The target is a bacterial acylphosphatase.

Target sequence: MTERQRRYFLVAGRVQGVGFRYFTRATACELGLGGFVRNRPDGLVEIEVEGEVVAMGEFEKAVRKGPPGARVETFTTEPRPLAASSPREFTIAV

Starting nanobody, numbered sequentially along the chain: QVQLVESGGGLVQPGGSLRLSCAASGFTSGIILMGWYRQAPGKQRELVARFFSNGSTNYADSVKGRFTISGDNAKNTVYLQMNSLKPEDTAVYYCNADKGGGWDDGDRGKYWGQGTQVTVSS

Backbone model:
């Protein structure tokens, strides 16, 4: 049985305006994960993502590194309850 | 319910030090970030320092090297040690706790204290 989890990530550093959200969406899509990524007005990037735990681990590794133009200085996470309906897509939210 | 109580503000001479505390009560798990903001008269509220749940910290350029944020996750408390204070540091200092946005139906993810006045004047 494939175990699933949902996590919230908060990312600080040079992470806005550097292609981070597009990198995050591409990574989630490759791994079959649903959720969203969003720039916050305070300069942080937030991510909520759900899926199979192995894929979630790979997602976390990739996002910690970020795309070539980004510098991830802080990467913080918290577990969240699974959604009632598993998200089918990963979106860039406003 | 979460409540944030700031303390440690006051009047101090230039070059002096103050230590602010912010204690959360009614606090549950899920706080990902605590921090300090300040607002001087006629200015916008600005970030001073952040303390992330993994222990990482983040500072505004204007206070780097002079201010230190620290935290005790077990007590849901953060501290701001302010050294080498200048008149331009005069402001109301607000504690903030942040659980992240968009997760829960009834949870907006952000909580603010009432503020504590810091005045730096000769």
């Amino acid at each position: 049985m494939t175990e699933r989890q949902r996590r919230y990530f908060l990312v600080a550093g040079r992470v806005q305006g550097v292609g981070f959200r597009y990198f995050t969406r591409a990574t989630a899509c490759e791994l079959g994960l649903g959720g969203f990524v969003r720039n916050r007005p305070d300069g942080l990037v937030e991510i909520e993502v759900e899926g199979e735990v192995v894929a979630m681990g790979e997602f976390e590794k990739a996002v910690r590194k970020g795309p070539p133009g980004a510098r991830v200085e802080t990467f913080t996470t918290e577990p969240r309850p699974l959604a009632a309906s598993s998200p089918r897509e990963f979106t860039i939210a406003v | 319910q979460v409540q944030l109580v700031e303390s440690g503000g006051g009047l101090v001479q230039p070059g002096g030090s103050l230590r602010l505390s912010c204690a959360a009560s009614g606090f549950t798990s899920g706080i990902i970030l605590m921090g300090w903001y300040r607002q001087a008269p006629g200015k916008q509220r600005e970030l001073v320092a952040r303390f992330f749940s993994n222990g990482s910290t983040n500072y505004a350029d204007s206070v780097k090297g002079r201010f230190t944020i620290s935290g005790d996750n077990a007590k849901n408390t953060v501290y701001l040690q302010m050294n080498s204070l200048k008149p331009e540091d005069t402001a109301v200092y607000y504690c903030n706790a942040d659980k992240g946005g968009g997760w829960d139906d009834g949870d907006r993810g952000k909580y603010w204290g009432q503020g504590t006045q810091v005045t730096v004047s000769s």

Every structure and effect on binding described here is a computed prediction, not a measurement.

The first mutant combines p.Leu33Ile in the binder's CDR1 with p.Arg50Ile and p.Asn54Ile in CDR2. In the starting design, our initial reference, Leu33 touches target Leu10, Arg50 contacts target Leu44 and forms a salt bridge and hydrogen bond with Asp42, and Asn54 hydrogen-bonds to the backbone of target Phe75. The combination is expected to hurt binding, and no reliable pose emerges. Isoleucine cannot make those polar bonds, but no single edit can be blamed.

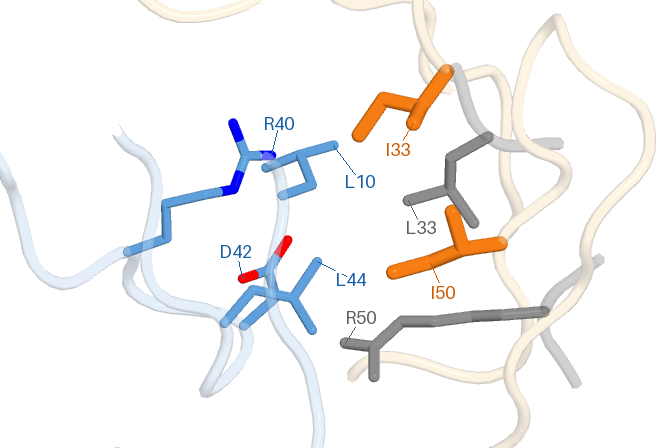
The edits p.Leu33Ile and p.Arg50Ile near target Leu10, Arg40, Asp42 and Leu44, with old side chains gray, new ones orange and target residues blue. In every panel, a dashed line is a polar contact in that particular model; the discussion ignores those that don't recur across predictions.

On its own, p.Leu33Glu puts a carboxylate where leucine meets target Leu10. This is expected to hurt greatly. The model cannot place the binder with confidence, plausibly because a charge is costly to bury against a hydrophobic strand residue.

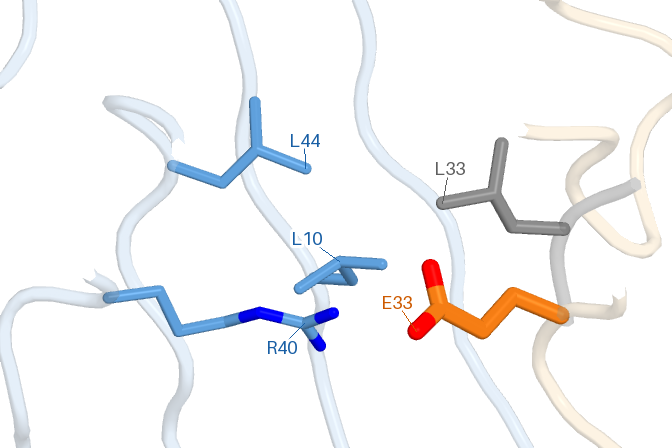
The edit p.Leu33Glu with target Leu10, Arg40 and Leu44.

In CDR3, p.Trp103Leu removes an indole that lies against target Arg6 and Glu48. Predicted binding is essentially unchanged, so the reference stays. Leucine only grazes target Arg38, and binder Phe52 loses touch with target Ala12. The tryptophan apparently contributes little in this setting.

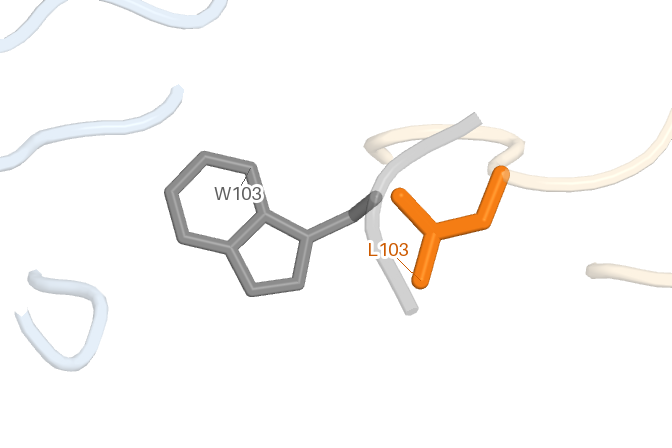
The edit p.Trp103Leu, with the old binder overlaid on the new pose and no target residue near enough to draw.

The next mutant carries p.Ile32Ser, p.Leu33Trp and p.Asp98Glu. Ile32 of CDR1 nestles among target Tyr8, Leu10, Thr76, Thr77 and Glu78, and Leu33 shares Leu10. Asp98 of CDR3 pairs with target Arg40, close to the like-charged Asp42. Together the edits are expected to hurt severely, leaving no dependable pose. Lost packing, crowding by tryptophan or a displaced salt bridge could each contribute.

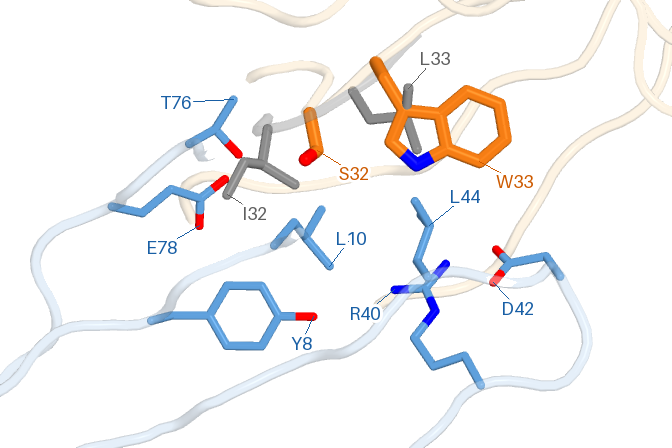
The edits p.Ile32Ser and p.Leu33Trp among target Tyr8, Leu10, Leu44, Thr76 and Glu78.

Another mutant joins p.Gly30Ser in CDR1 to p.Gly101Ser and p.Trp103Leu in CDR3. Gly30 only brushes target Glu78, the Gly101 backbone hydrogen-bonds to target Glu46, and Trp103 lies against target Arg6 and Glu48. This set is expected to help, and it becomes the reference.

Ser30 now rests against target Glu78, Ser101 hydrogen-bonds to target Arg38 and Glu46, and Leu103 meets target Phe36. The binder also gains a backbone bond from Gly102 to target Arg38 and a salt bridge from Lys110 to target Asp42, while Phe52 leaves target Ala12. Since the leucine edit alone was neutral, the serines are plausible contributors, though neither is tested separately.

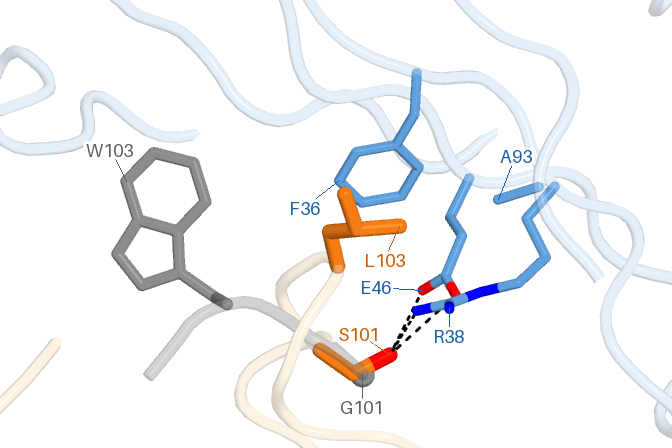
The edits p.Trp103Leu and p.Gly101Ser near target Phe36, Arg38 and Glu46, with the old binder overlaid on the new pose.

The edit p.Phe52Val shrinks a CDR2 side chain that covers target Leu10, Leu44, Thr74 and Thr76. It is expected to hurt badly, and the binder's placement becomes uncertain. Valine is probably too short to span this patch of leucines and threonines.

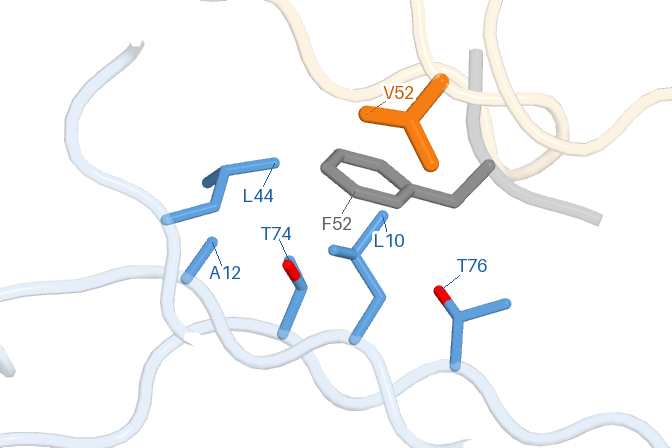
The edit p.Phe52Val facing target Leu10, Ala12, Leu44, Thr74 and Thr76.

Nearby, p.Asn54Leu replaces an amide that bonds to the backbone of target Phe75 and touches Thr76. The change is expected to hurt. Leucine still touches target Thr76 and bonds to it through its own backbone, but the Phe75 bond disappears, as does the contact of binder Ser56 with target Thr74. An exposed strand backbone likely prefers a side chain that can donate a hydrogen bond.

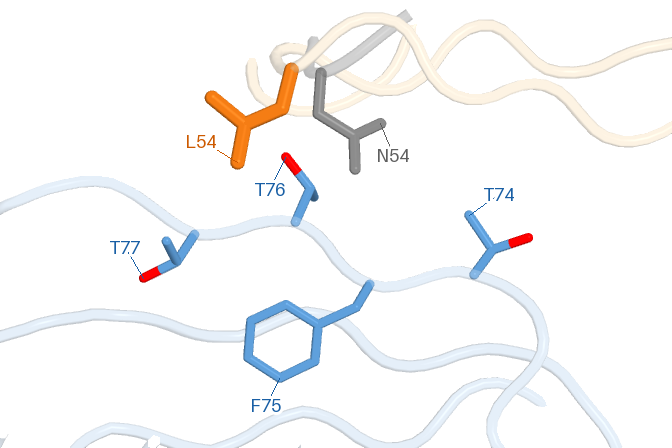
The edit p.Asn54Leu beside target Thr74, Phe75, Thr76 and Thr77.

Consecutive CDR3 residues change with p.Lys99Pro, p.Gly100Ala and p.Ser101Asp. The Lys99 backbone bonds to target Arg80, Gly100 skims target Tyr8, Arg40 and Arg80, and Ser101 bonds to target Arg38 and Glu46. The mutant is expected to hurt heavily and yields no trustworthy pose. Proline and alanine restrict the loop, while aspartate may repel target Glu46, but these effects cannot be separated.

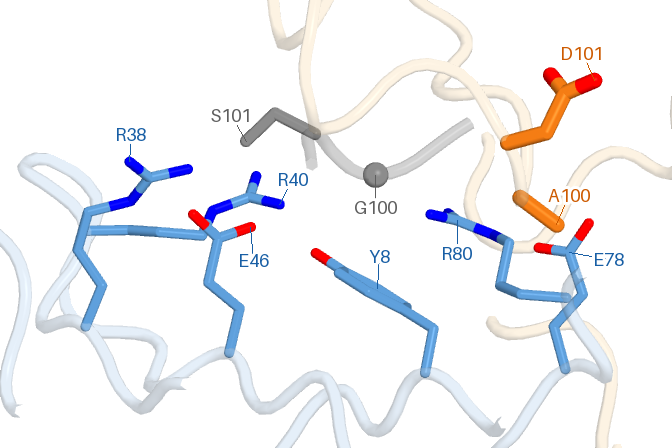
The edits p.Ser101Asp and p.Gly100Ala near target Tyr8, Arg38, Glu46 and Arg80, with the mutant overlaid on the earlier pose.

The following mutant has p.Ser53Arg and p.Asn54Asp in CDR2, plus p.Lys110Phe in CDR3. Ser53 hydrogen-bonds to target Thr76, Asn54 holds the target's Phe75 backbone and touches Thr76, and Lys110 pairs with target Asp42 near Arg40. These edits are expected to hurt greatly. With no convincing pose, the cause stays open, although aspartate lacks the amide donor that asparagine offers the strand.

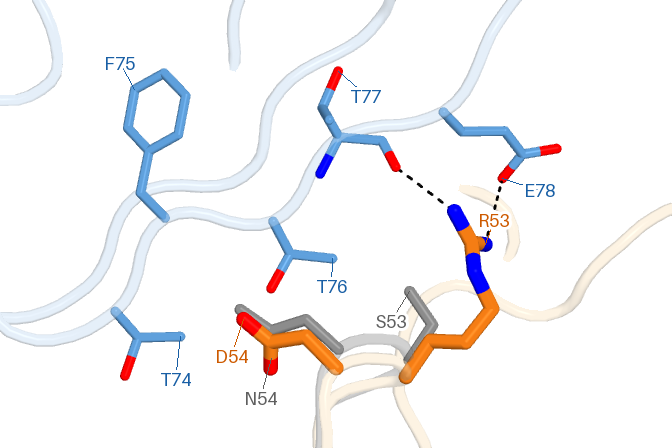
The edits p.Asn54Asp and p.Ser53Arg along the target from Thr74 to Glu78.

Next come p.Arg50Met, p.Ser56Glu and p.Leu103Trp. Arg50 engages target Asp42 and Leu44, Ser56 of CDR2 touches target Thr74, and Leu103 touches target Phe36. The net effect is expected to be negligible, and the reference is kept.

Methionine stays against target Asp42 and Leu44 without the polar bonds, and glutamate adds a hydrogen bond to target Thr74. Tryptophan spreads over target Arg6, Gly35, Phe36, Glu48 and Pro87. The binder's Ser101 backbone gains bonds to target Tyr8 and Arg80, while Gly102 releases target Arg38. Gains and losses may cancel.

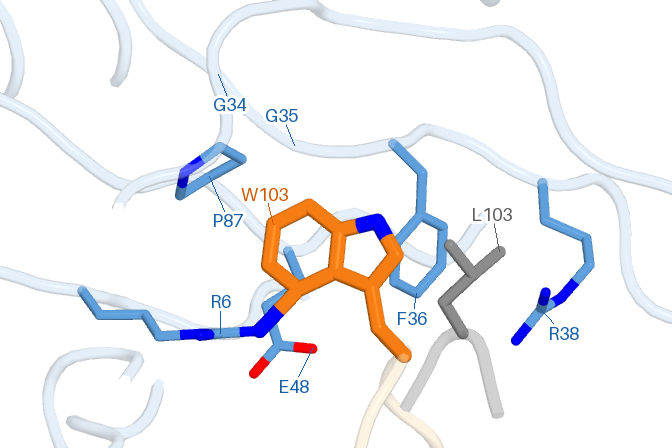
The edit p.Leu103Trp among target Arg6, Gly35, Phe36, Glu48 and Pro87.

The edit p.Arg108Tyr alters a CDR3 residue with no stable target contact. It is expected to help, and the mutant takes over as the reference. Tyrosine lies against target Arg80, binder Asp104 forms a salt bridge with target Arg6, and the Ser101 backbone bonds to target Arg80, although Gly102 loses its bond to target Arg38. A neutral aromatic ring probably suits this arginine-rich surface better than another positive charge.

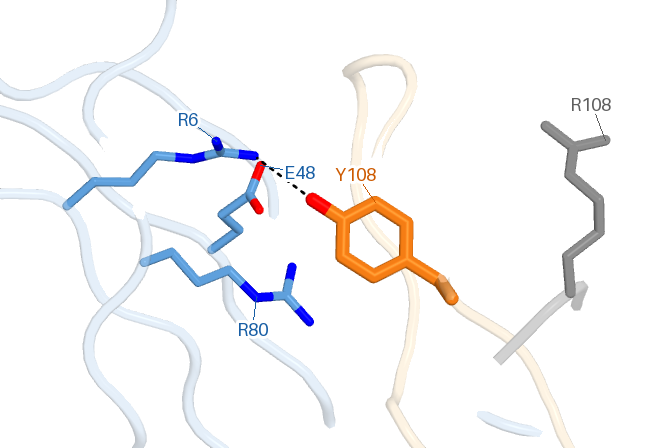
The edit p.Arg108Tyr near target Arg6, Glu48 and Arg80, with the old binder overlaid on the new pose.

With p.Phe52Leu, an aliphatic side chain replaces the ring over target Leu10, Leu44, Thr74 and Thr76. The swap is expected to hurt. Leucine reaches only Leu10 and Thr76 of that patch, and binder Ile32 loses target Thr76, Thr77 and Glu78. New backbone bonds from binder Ser101 and Leu103 to target Glu46 and Glu48 do not compensate. As with valine, hydrophobicity without the ring's breadth seems insufficient.

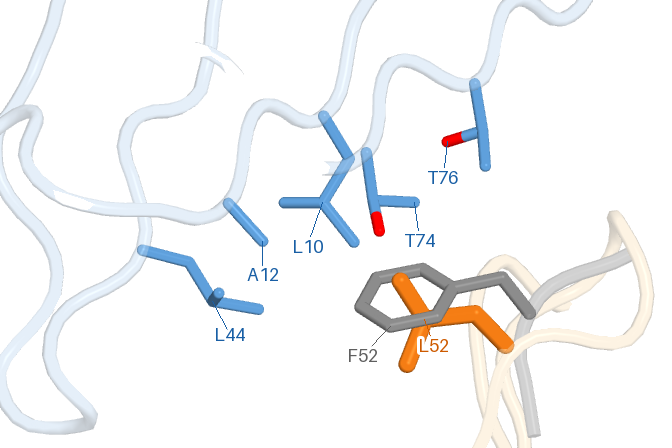
The edit p.Phe52Leu facing target Leu10, Ala12, Leu44, Thr74 and Thr76.

The edit p.Ser101Pro replaces the serine that hydrogen-bonds to target Arg38 and Glu46 and, through its backbone, Arg80. It is expected to hurt substantially. Proline keeps the backbone bond and touches target Tyr8, Phe36 and Glu46, but the hydroxyl's bonds vanish, along with the bridge from binder Asp104 to target Arg6. Nonpolar contact seems a poor substitute here, and proline may also distort the loop.

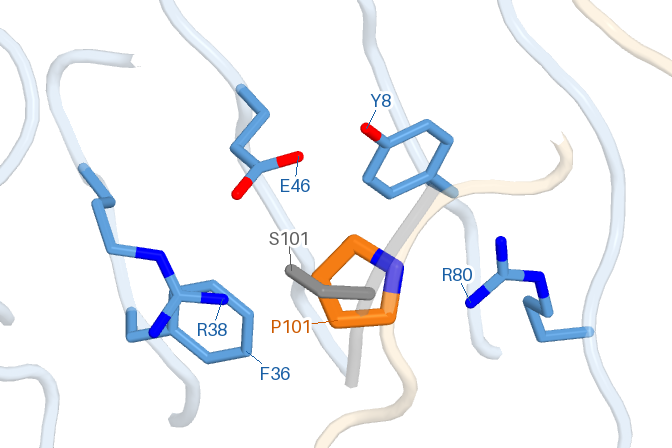
The edit p.Ser101Pro among target Tyr8, Phe36, Arg38, Glu46 and Arg80.

A further mutant combines p.Arg50Ser, p.Ser56Asp and p.Tyr108Trp, at residues that contact target Asp42 and Leu44, Thr74, and Arg80, respectively. It is expected to hurt sharply. Ser50 makes no lasting contact, Asp56 hydrogen-bonds to target Thr74, and Trp108 lies against target Arg38, Arg40 and Pro41 instead of Arg80. Binder Gly102 regains target Arg38, but Ser53, the Ser101 backbone and Asp104 lose their bonds to target Thr76, Arg80 and Arg6. Either the vacancy at binder position 50 or the relocated ring could be responsible.

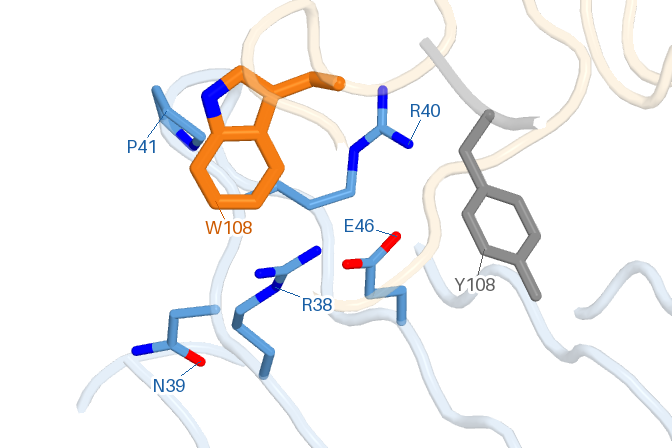
The edit p.Tyr108Trp near target Arg38, Arg40 and Pro41, with the old binder overlaid on the new pose.

The edit p.Leu103Asp introduces a charge where leucine touches target Phe36. This is expected to hurt greatly. Aspartate finds no steady partner, and although binder Tyr108 picks up target Arg40, the links from binder Ser30, Ile32 and Asp104 to target Glu78, Thr77 and Arg6 are lost. Removing a nonpolar contact and placing an acid near target Glu48 may unsettle the whole fit.

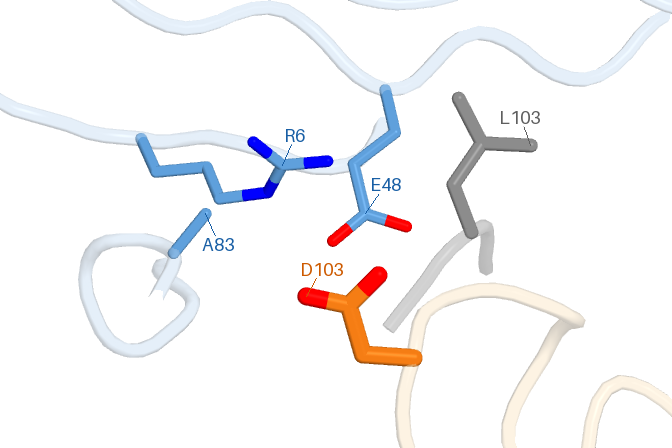
The edit p.Leu103Asp near target Arg6, Glu48 and Ala83, with the old binder overlaid on the new pose.

Another mutant brings together p.Ile32Leu, p.Asn58Tyr and p.Leu103Asp. Ile32 sits among target Tyr8, Leu10 and Thr76 to Glu78, Asn58 of CDR2 grazes target Ala12, and Leu103 meets target Phe36. The three are expected to hurt severely. Leu32 misses both threonines, Tyr58 finds no stable partner, and Asp103 only brushes target Arg80. Binder Ser30, Leu33 and Ser53 also lose contacts, while Tyr108 gains target Arg40 and Pro41. The aspartate alone was very damaging, so the other edits cannot be judged.

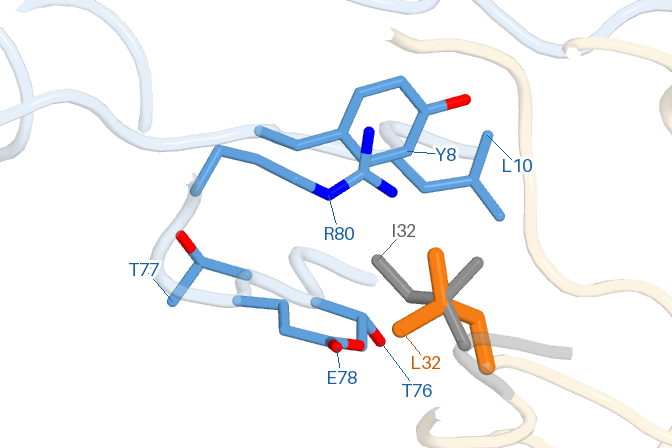
The edit p.Ile32Leu among target Tyr8, Leu10, Thr76, Thr77 and Glu78.

The edit p.Lys110Ser removes a charge that pairs with target Asp42 but also sits near target Arg40. It is expected to make little difference, and the reference keeps its lysine. Serine has no lasting contact. Binder Ser53 loses bonds to target Thr76 and Glu78, while the Ser101 and Leu103 backbones gain bonds to target Glu46 and Glu48. The lysine's attraction and repulsion may roughly balance.

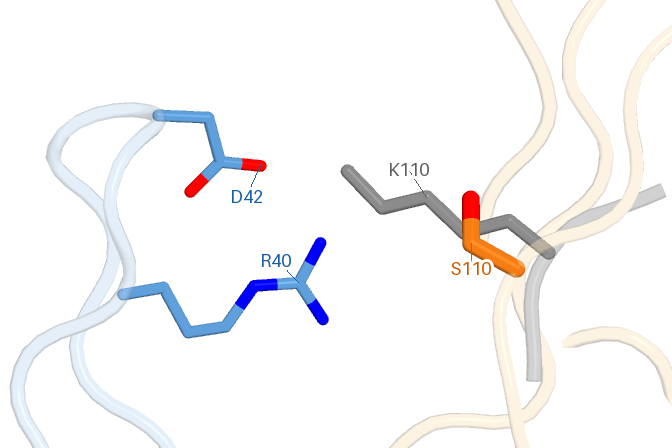
The edit p.Lys110Ser beside target Arg40 and Asp42.

Made alone, p.Leu103Trp enlarges the side chain touching target Phe36. It is expected to help, giving a new reference. Tryptophan covers target Arg6, Gly35, Phe36, Glu48, Val49, Glu50 and Pro87, and its backbone bonds to Glu48. A hydrogen bond to target Thr76 passes from binder Ser53 to Asn54. Tryptophan and leucine were interchangeable in the starting design, so the intervening edits probably position the loop to use the larger ring.

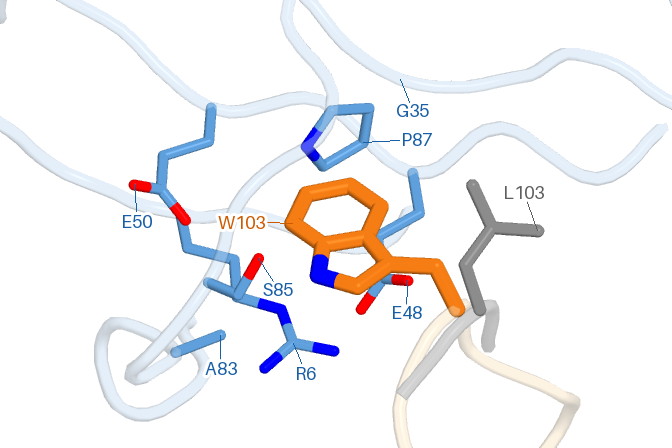
The edit p.Leu103Trp among target Arg6, Gly35, Glu48, Glu50 and Pro87.

This mutant is the best overall, with a confidently modelled interface and predicted binding far better than at the start. It carries p.Gly30Ser, p.Gly101Ser and p.Arg108Tyr, with the original Trp103 restored.

Final sequence: QVQLVESGGGLVQPGGSLRLSCAASGFTSSIILMGWYRQAPGKQRELVARFFSNGSTNYADSVKGRFTISGDNAKNTVYLQMNSLKPEDTAVYYCNADKGSGWDDGDYGKYWGQGTQVTVSS

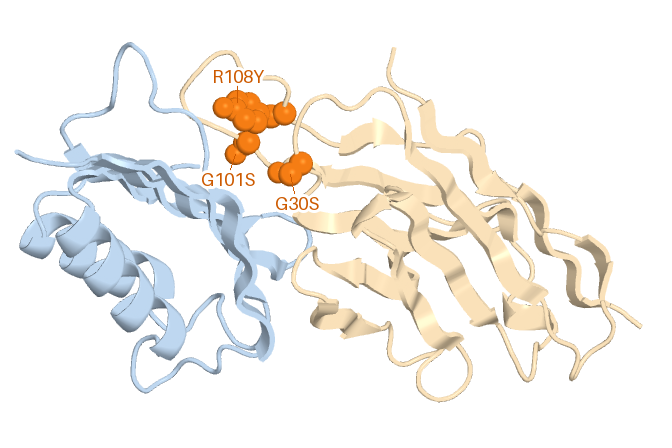
The final complex, with the target pale blue, the binder pale orange and side chains that differ from the start as orange spheres.

Against this target, the predictions favor hydrophobic cover of the strands around Leu10, supplied by binder Ile32, Leu33 and the broad ring of Phe52. At the border, they favor an amide at binder position 54 for the target's Phe75 backbone. The best design also keeps Ser30 bonded to target Glu78, Arg50 to target Asp42 and Asp98 to target Arg40, though none is tested alone.

In CDR3, the predictions favor a small hydrogen-bonding side chain at 101 for target Arg38 and Glu46, tyrosine at 108 against target Arg80 and Arg6, and, with those in place, tryptophan at 103 beside target Phe36 and Glu48. Lys110 appears dispensable. The binder changes to avoid are acids at 33 or 103, smaller aliphatic residues at 52, leucine at 54 and proline at 101.